The target is an N-acyltransferase (NAT) from Legionella.

Target sequence: MKLRLAEPKDSLAILHWRNDPHSRAMSRDQKHIDEVSHNLWFEKLLQNPKRLLLIGEMMDEAVGMVRFDQLINGTTWEVSIALAPQFRGQGLSKKLLEKSLNYFHSKYSEAVILAEIKQSNVPSRKLFESLGFQYVSTQGDILCFSYEEAYA

Starting binder: DRARRALRRVRRRAEQAVALMFSRLSDENGEPVGVTVRIYDSRGRQVAVQPITQSAEDSSPLRLNLDPRTRGDVTVKIYDPDGKRNDWTVAN

Every structure and binding change here is a computational prediction, not a measurement.

What is the verdict on A19->M, in the binder's first helix? Detrimental, by prediction. Methionine offers a longer, more flexible side chain than alanine, but neither version settles convincingly onto the target, so there are no contacts to explain the drop.

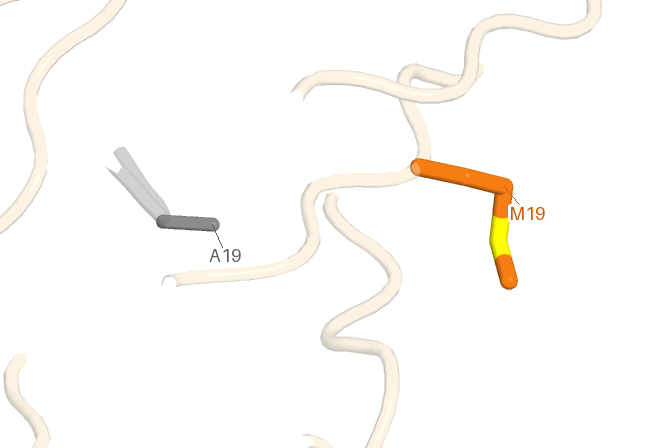
A19->M, with the old binder overlaid on the new pose and no target residue near enough to draw; close-ups show old side chains in gray, new ones in orange and target residues in blue. Only one of the repeated predictions is pictured each time, with dashes for its possible hydrogen bonds; the text counts only contacts that most of the models share.

True or false: R9->I and Q16->V in the first helix, with W88->Y in the fourth strand, change binding very little. False; predicted binding deteriorates. The helix trades polar side chains for greasy ones and the strand gets a smaller ring, yet the binder still has no reliable placement to interpret.

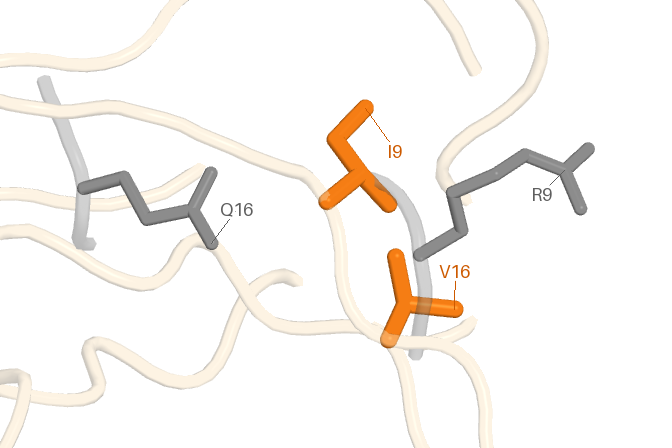
Q16->V and R9->I, with the old binder overlaid on the new pose and no target residue within drawing range.

Do R9->Y and A19->V in the helix, plus D87->P in the fourth strand, do anything to binding? Yes, they are predicted to weaken it. Proline removes a backbone hydrogen-bond donor, which can disturb a strand, but with the docking still uncertain, that is only a guess. The starting design remains the current lead.

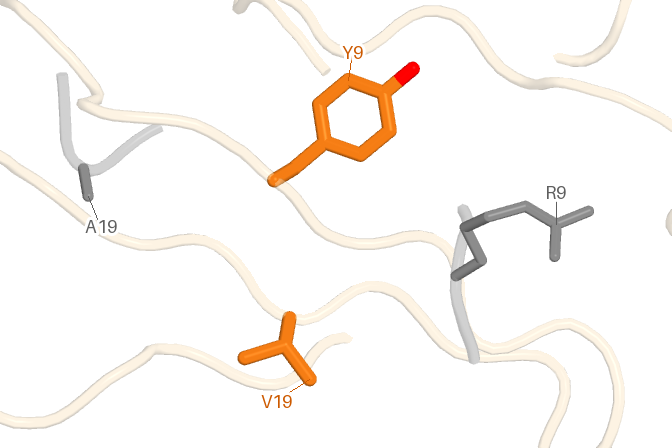
A19->V and R9->Y, with the old binder overlaid on the new pose and no target residue close enough to show.

True or false: L20->R, in the first helix, would cost the binder some binding. False; the predicted gain is large. With leucine there is no dependable pose. With arginine, the binder docks against the target's strands, where R20 rests on L114 and C144, forms a salt bridge with E116 and hydrogen bonds to S137.

Arginine seems suited to this mixed surface because its stalk can lie on nonpolar side chains while its charged tip reaches polar partners. This variant becomes the current lead.

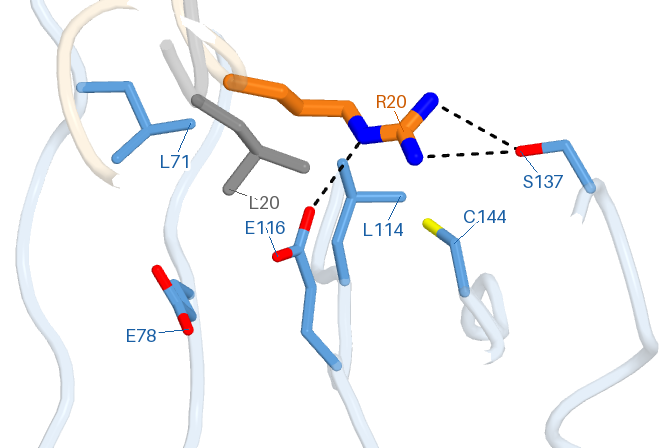
L20->R among the target's L71, E78, L114, E116, S137 and C144.

Do A19->L and S23->R in the helix, with N86->Y in the fourth strand, reduce affinity? No, predicted affinity increases. S23 only grazed the target's L71 and E78, whereas R23 lies against D69 and L71 and forms salt bridges with D69 and E78. Those acids plausibly offset the nearby positive charges of the target's R51 and R67. L19 keeps alanine's contact with the target's N73 but loses L71, and Y86 just brushes the target's Q139.

The pose also shifts. The binder's R13 gains packing on the target's V136, and R20 on E78 and E116, while the binder's F22 and L62 let go of the target's I72 and its E57 loses a salt bridge to the target's K44. R23 looks the likeliest contributor, though it is not tested alone. All three mutations join the current lead.

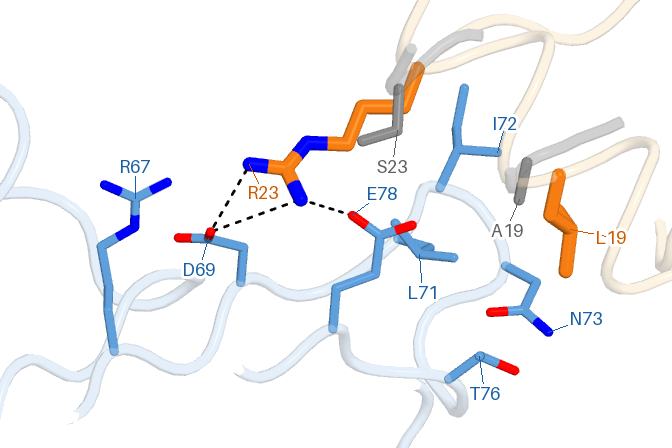
S23->R and A19->L beside the target's R67, D69, L71, I72, N73, T76 and E78.

What is the verdict on L7->D, Q16->L and L19->E, all in the first helix? Strongly detrimental in the model. Q16 sat against the target's L114 and L19 against its N73, while L7 had no consistent partner. The variant no longer docks reliably. Leucine might seem a natural match for L114, but any benefit is hidden by the two new acids, and the blame cannot be divided.

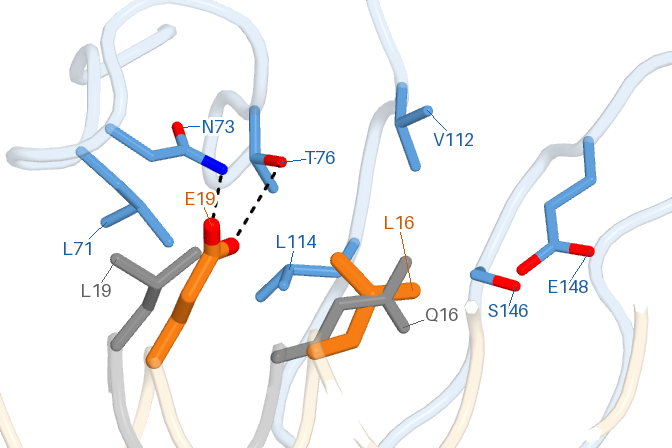
L19->E and Q16->L near the target's L71, N73, T76, V112, L114, S146 and E148.

True or false: R24->K in the helix, with D87->E and T89->D in the fourth strand, changes binding very little. False; predicted binding deteriorates sharply. K24 keeps arginine's salt bridge to the target's E116 and hydrogen bond to Q139. It stops packing against the target's R28, though, while staying near that like charge. E87 remains peripheral, and D89 preserves the backbone hydrogen bond to the target's T138.

Elsewhere, R20 loses its packing on the target's E78, R12 gains a salt bridge to the target's E148, and F22 returns to its I72. These modest exchanges do not explain so large a drop.

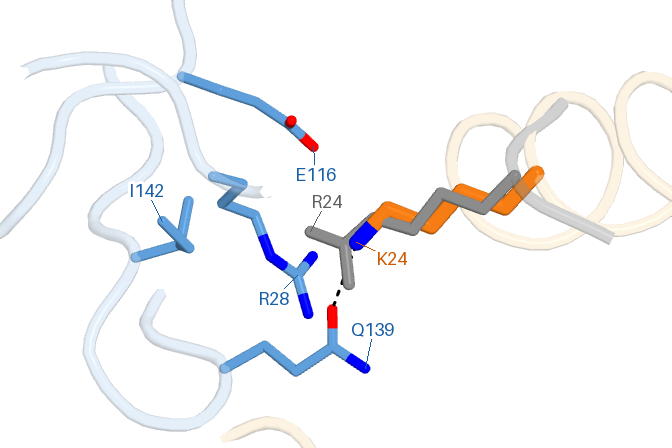
R24->K with the target's R28, E116, Q139 and I142.

Do V37->I in the first strand, A56->V in a loop and T89->E in the fourth strand do anything to binding? Yes, they are predicted to weaken it greatly, leaving no trustworthy pose. V37 had no regular target contact, A56 skimmed the target's I72, and T89 paired backbone to backbone with its T138. Glutamate favors strands less than threonine does and might loosen that pairing, but the other mutations could matter too.

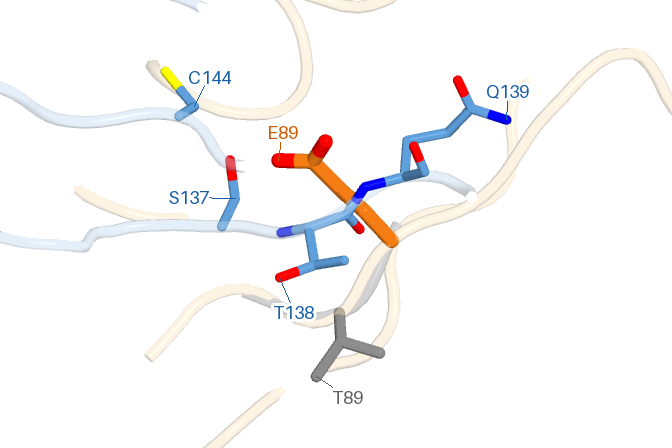
T89->E, overlaid on the earlier design's pose, near the target's S137, T138, Q139 and C144.

True or false: Q16->Y and R20->F in the helix, with Y86->M in the fourth strand, would cost some binding. True; much of the predicted binding is lost, along with any clear docking. Q16 touched the target's L114, and Y86 only edged its Q139. R20 lay across the target's E78, L114, E116 and C144. Phenylalanine cannot replace its salt bridge to E116, making that mutation the main suspect.

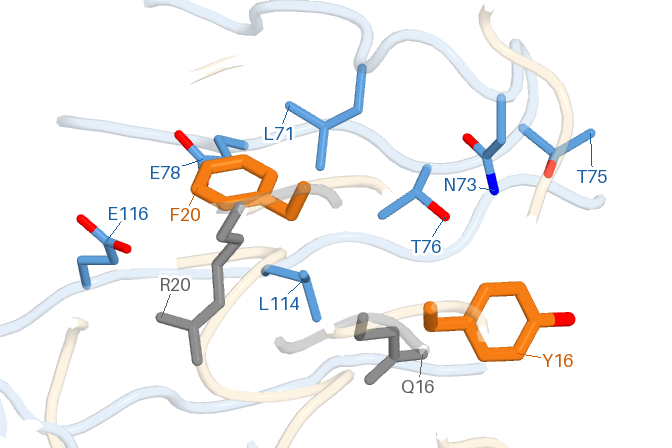
R20->F and Q16->Y, overlaid on the earlier design's pose, with the target's L71, N73, T75, T76, E78, L114 and E116.

Do Q16->E and R23->E in the helix, plus A56->P in a loop, reduce affinity? Yes, predicted affinity falls steeply and the placement becomes uncertain. R23 paired with the target's D69 and E78, so glutamate there probably turns attraction into repulsion, despite the target's nearby arginines. The mutations at 16 and 56, which faced the target's L114 and I72, may add to the damage.

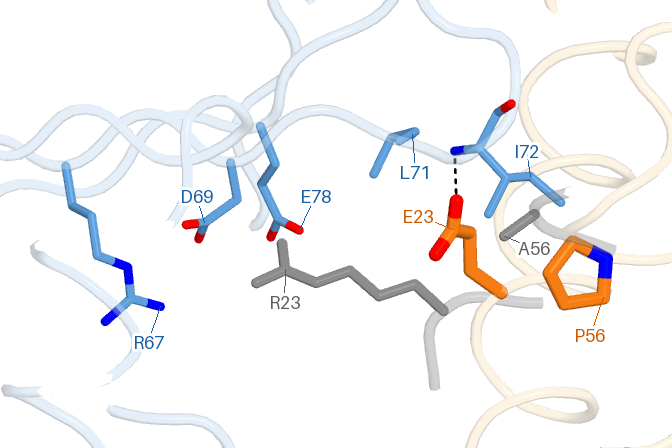
R23->E and A56->P with the target's R67, D69, L71, I72 and E78.

What is the verdict on L19->I and R20->L in the helix, with Q54->D in the second strand? Very detrimental, by prediction. L19 and Q54 rested on the target's N73 and I72, neighbors in a loop. Restoring leucine at 20 removes the charge that paired with the target's E116, and as in the starting design, no firm pose emerges. That fits a need for arginine, although this variant does not isolate it.

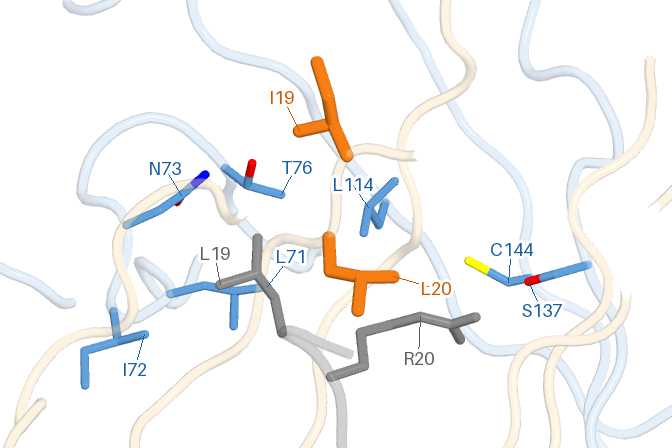
R20->L and L19->I, overlaid on the earlier design's pose, near the target's L71, I72, N73, T76, L114, S137 and C144.

True or false: R20->Q in the helix, W88->A in the fourth strand and A91->S in the loop after it change binding very little. False; predicted binding is far poorer. Q20 still lies on the target's L114, E116 and C144, but the salt bridge and the E78 contact are gone. A88 only skims the target's T138 and Q139, where tryptophan sat against Q139. S91 keeps the target's Y135 and the backbone bond to V136, but stops packing on V136.

New contacts from the binder's L19 and F22 to the target's I72, and from M21 to its Q139, do not compensate. The result suggests that filling the space at 20 is not enough without the charge, though the other losses also weigh in.

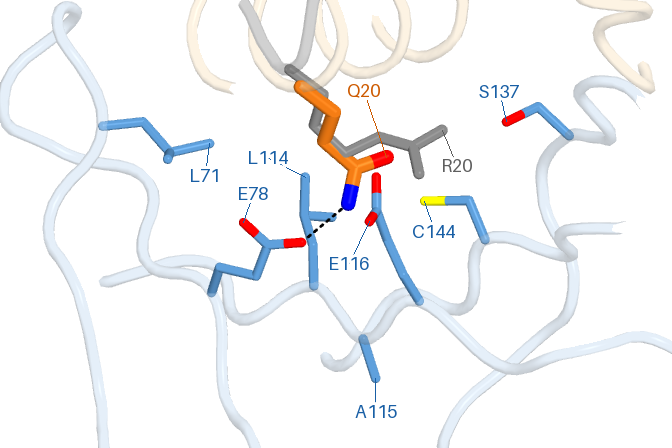
R20->Q among the target's L71, E78, L114, A115, E116, S137 and C144.

Do L19->D in the helix, D87->E in the fourth strand and A91->P in the following loop do anything to binding? Yes, the model has it much weaker, with no settled pose. D87 was marginal, but L19 lay against the target's N73, and A91 nestled against its Y135 and V136 with a backbone hydrogen bond to V136. Aspartate is a poor helix former, and proline could disrupt that backbone pairing, so either may be responsible.

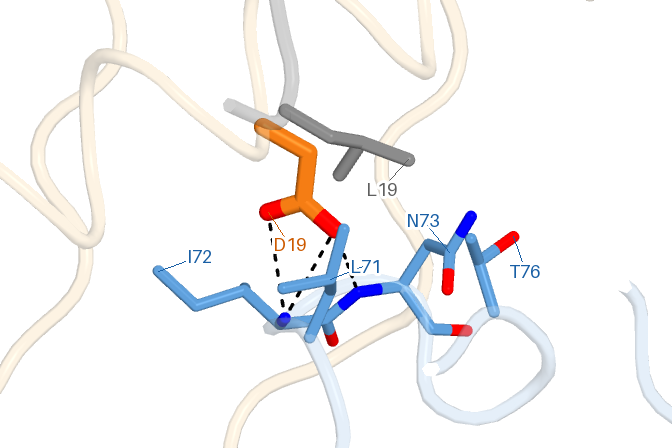
L19->D beside the target's L71, I72, N73 and T76.

True or false: Q54->M in the second strand, S60->P in a loop and W88->Y in the fourth strand would cost some binding. False; the binder gains predicted binding. M54 takes over glutamine's contact with the target's I72, and Y88 takes over tryptophan's with Q139. Position 60 has no lasting target contact either way, and R20 loses its packing on the target's E78.

The contacts alone do not explain the gain. Methionine may suit the greasy I72 better, and proline may stiffen its loop. W88->Y also appeared in an earlier variant that fared worse, but that binder had no reliable interface. All three mutations enter the current lead.

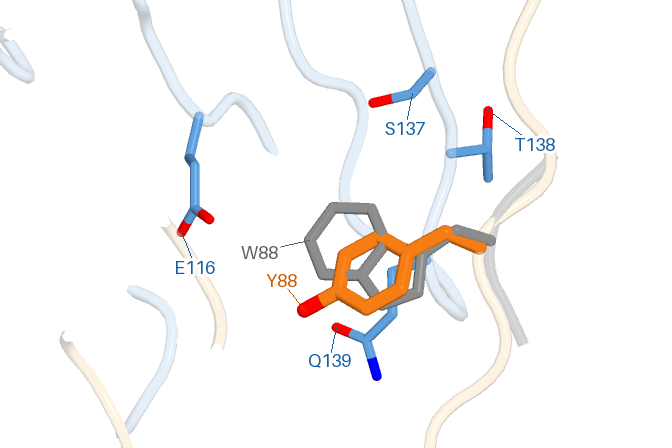
W88->Y with the target's E116, S137, T138 and Q139.

Do E15->R in the helix, A56->E in a loop and T89->E in the fourth strand reduce affinity? Yes, predicted affinity drops heavily and the docking turns unreliable. E15 had no stable partner, and A56 lightly touched the target's K50 and I72. T89 was backbone-bonded to the target's T138. Every variant with an acid at 89 has fared badly, though always alongside other mutations.

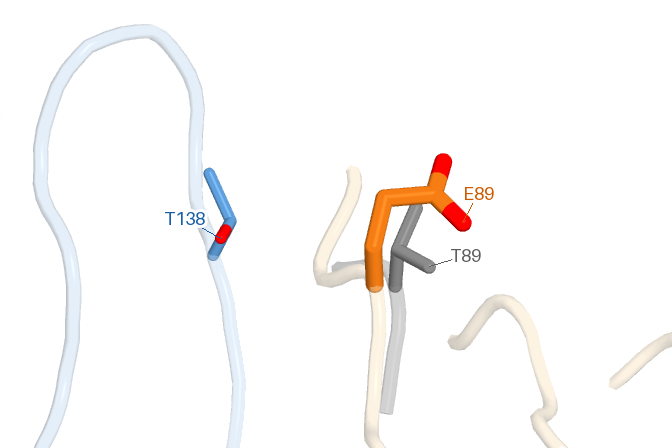
T89->E next to the target's T138.

What is the verdict on V90->N, in the fourth strand? Severely detrimental, the model says. Valine only brushed the target's V136 and S137, yet without it the binder has no convincing pose. Such light contact does not account for that. V90 sits between T89 and A91, which both bond to the target's backbone, so a strand-favoring, nonpolar side chain may help hold that stretch in shape.

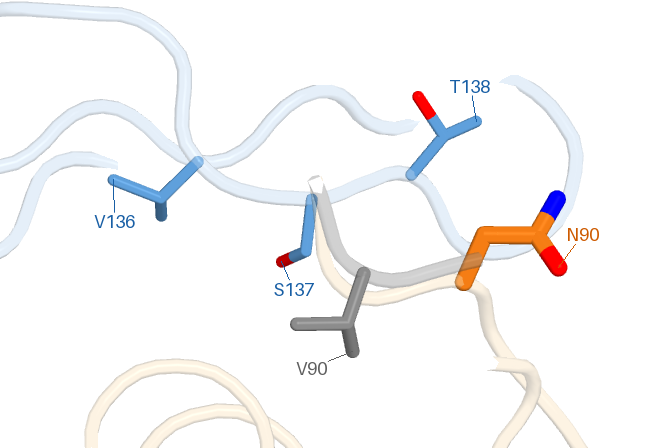
V90->N, overlaid on the earlier design's pose, near the target's V136, S137 and T138.

True or false: L19->F in the helix, with Y86->L and V90->I in the fourth strand, changes binding very little. False; predicted binding deteriorates greatly. F19 extends leucine's contact with the target's N73 to L71 and I72, while L86 and I90 keep the faint contacts of their predecessors. However, the binder's R12, Q16 and R23 lose their packing on the target's Y151, L114 and E78, respectively. The bulky ring may nudge the helix out of place, gaining locally at a cost along its length, though the strand mutations could contribute.

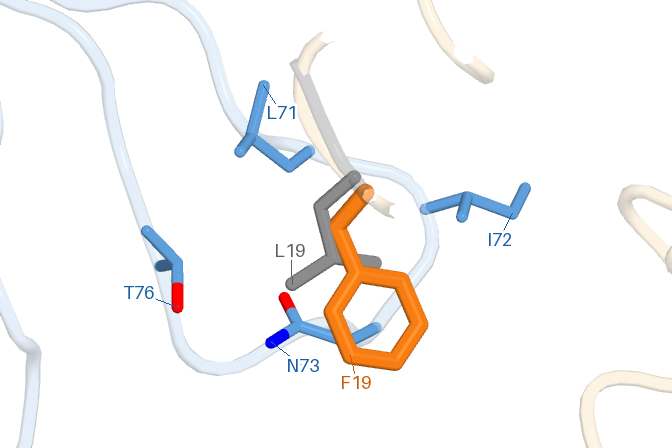
L19->F against the target's L71, I72, N73 and T76.

The best design overall carries A19->L, L20->R, S23->R, Q54->M, S60->P, N86->Y and W88->Y. It has a confidently modelled interface and is predicted to bind far better than the start.

Final binder: DRARRALRRVRRRAEQAVLRMFRRLSDENGEPVGVTVRIYDSRGRQVAVQPITMSAEDSPPLRLNLDPRTRGDVTVKIYDPDGKRYDYTVAN

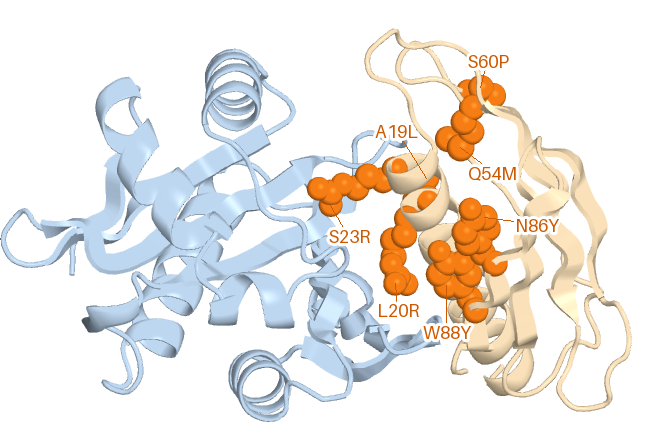
The final complex, with the target in pale blue, the binder in pale orange and side chains that differ from the start as orange spheres.

What does this target want from a binder? The predictions favor a helix that presents long, positively charged side chains to its acidic residues. The binder's R20 has the strongest support, lying on the target's L114 and C144 while reaching E78, E116 and S137. R23 pairs with the target's D69 and E78, R24 with E116, and R13 with E148 while also resting on V136. The binder's R12, Q16 and L19 add packing on the target's Y151, L114 and N73.

The predictions also favor a strand running along the target's own, with backbone hydrogen bonds from the binder's T89 to T138 and from A91 to V136, and valine kept at 90. An aromatic ring at binder position 88 covers the target's Q139, and methionine at 54 suits its I72.

The clearest things to avoid in the binder are losing the arginine at 20 and putting asparagine at 90. On evidence from combined mutations, the predictions also disfavor acids at 19, 23 and 89, phenylalanine at 19, lysine at 24, alanine at 88 and proline at 91.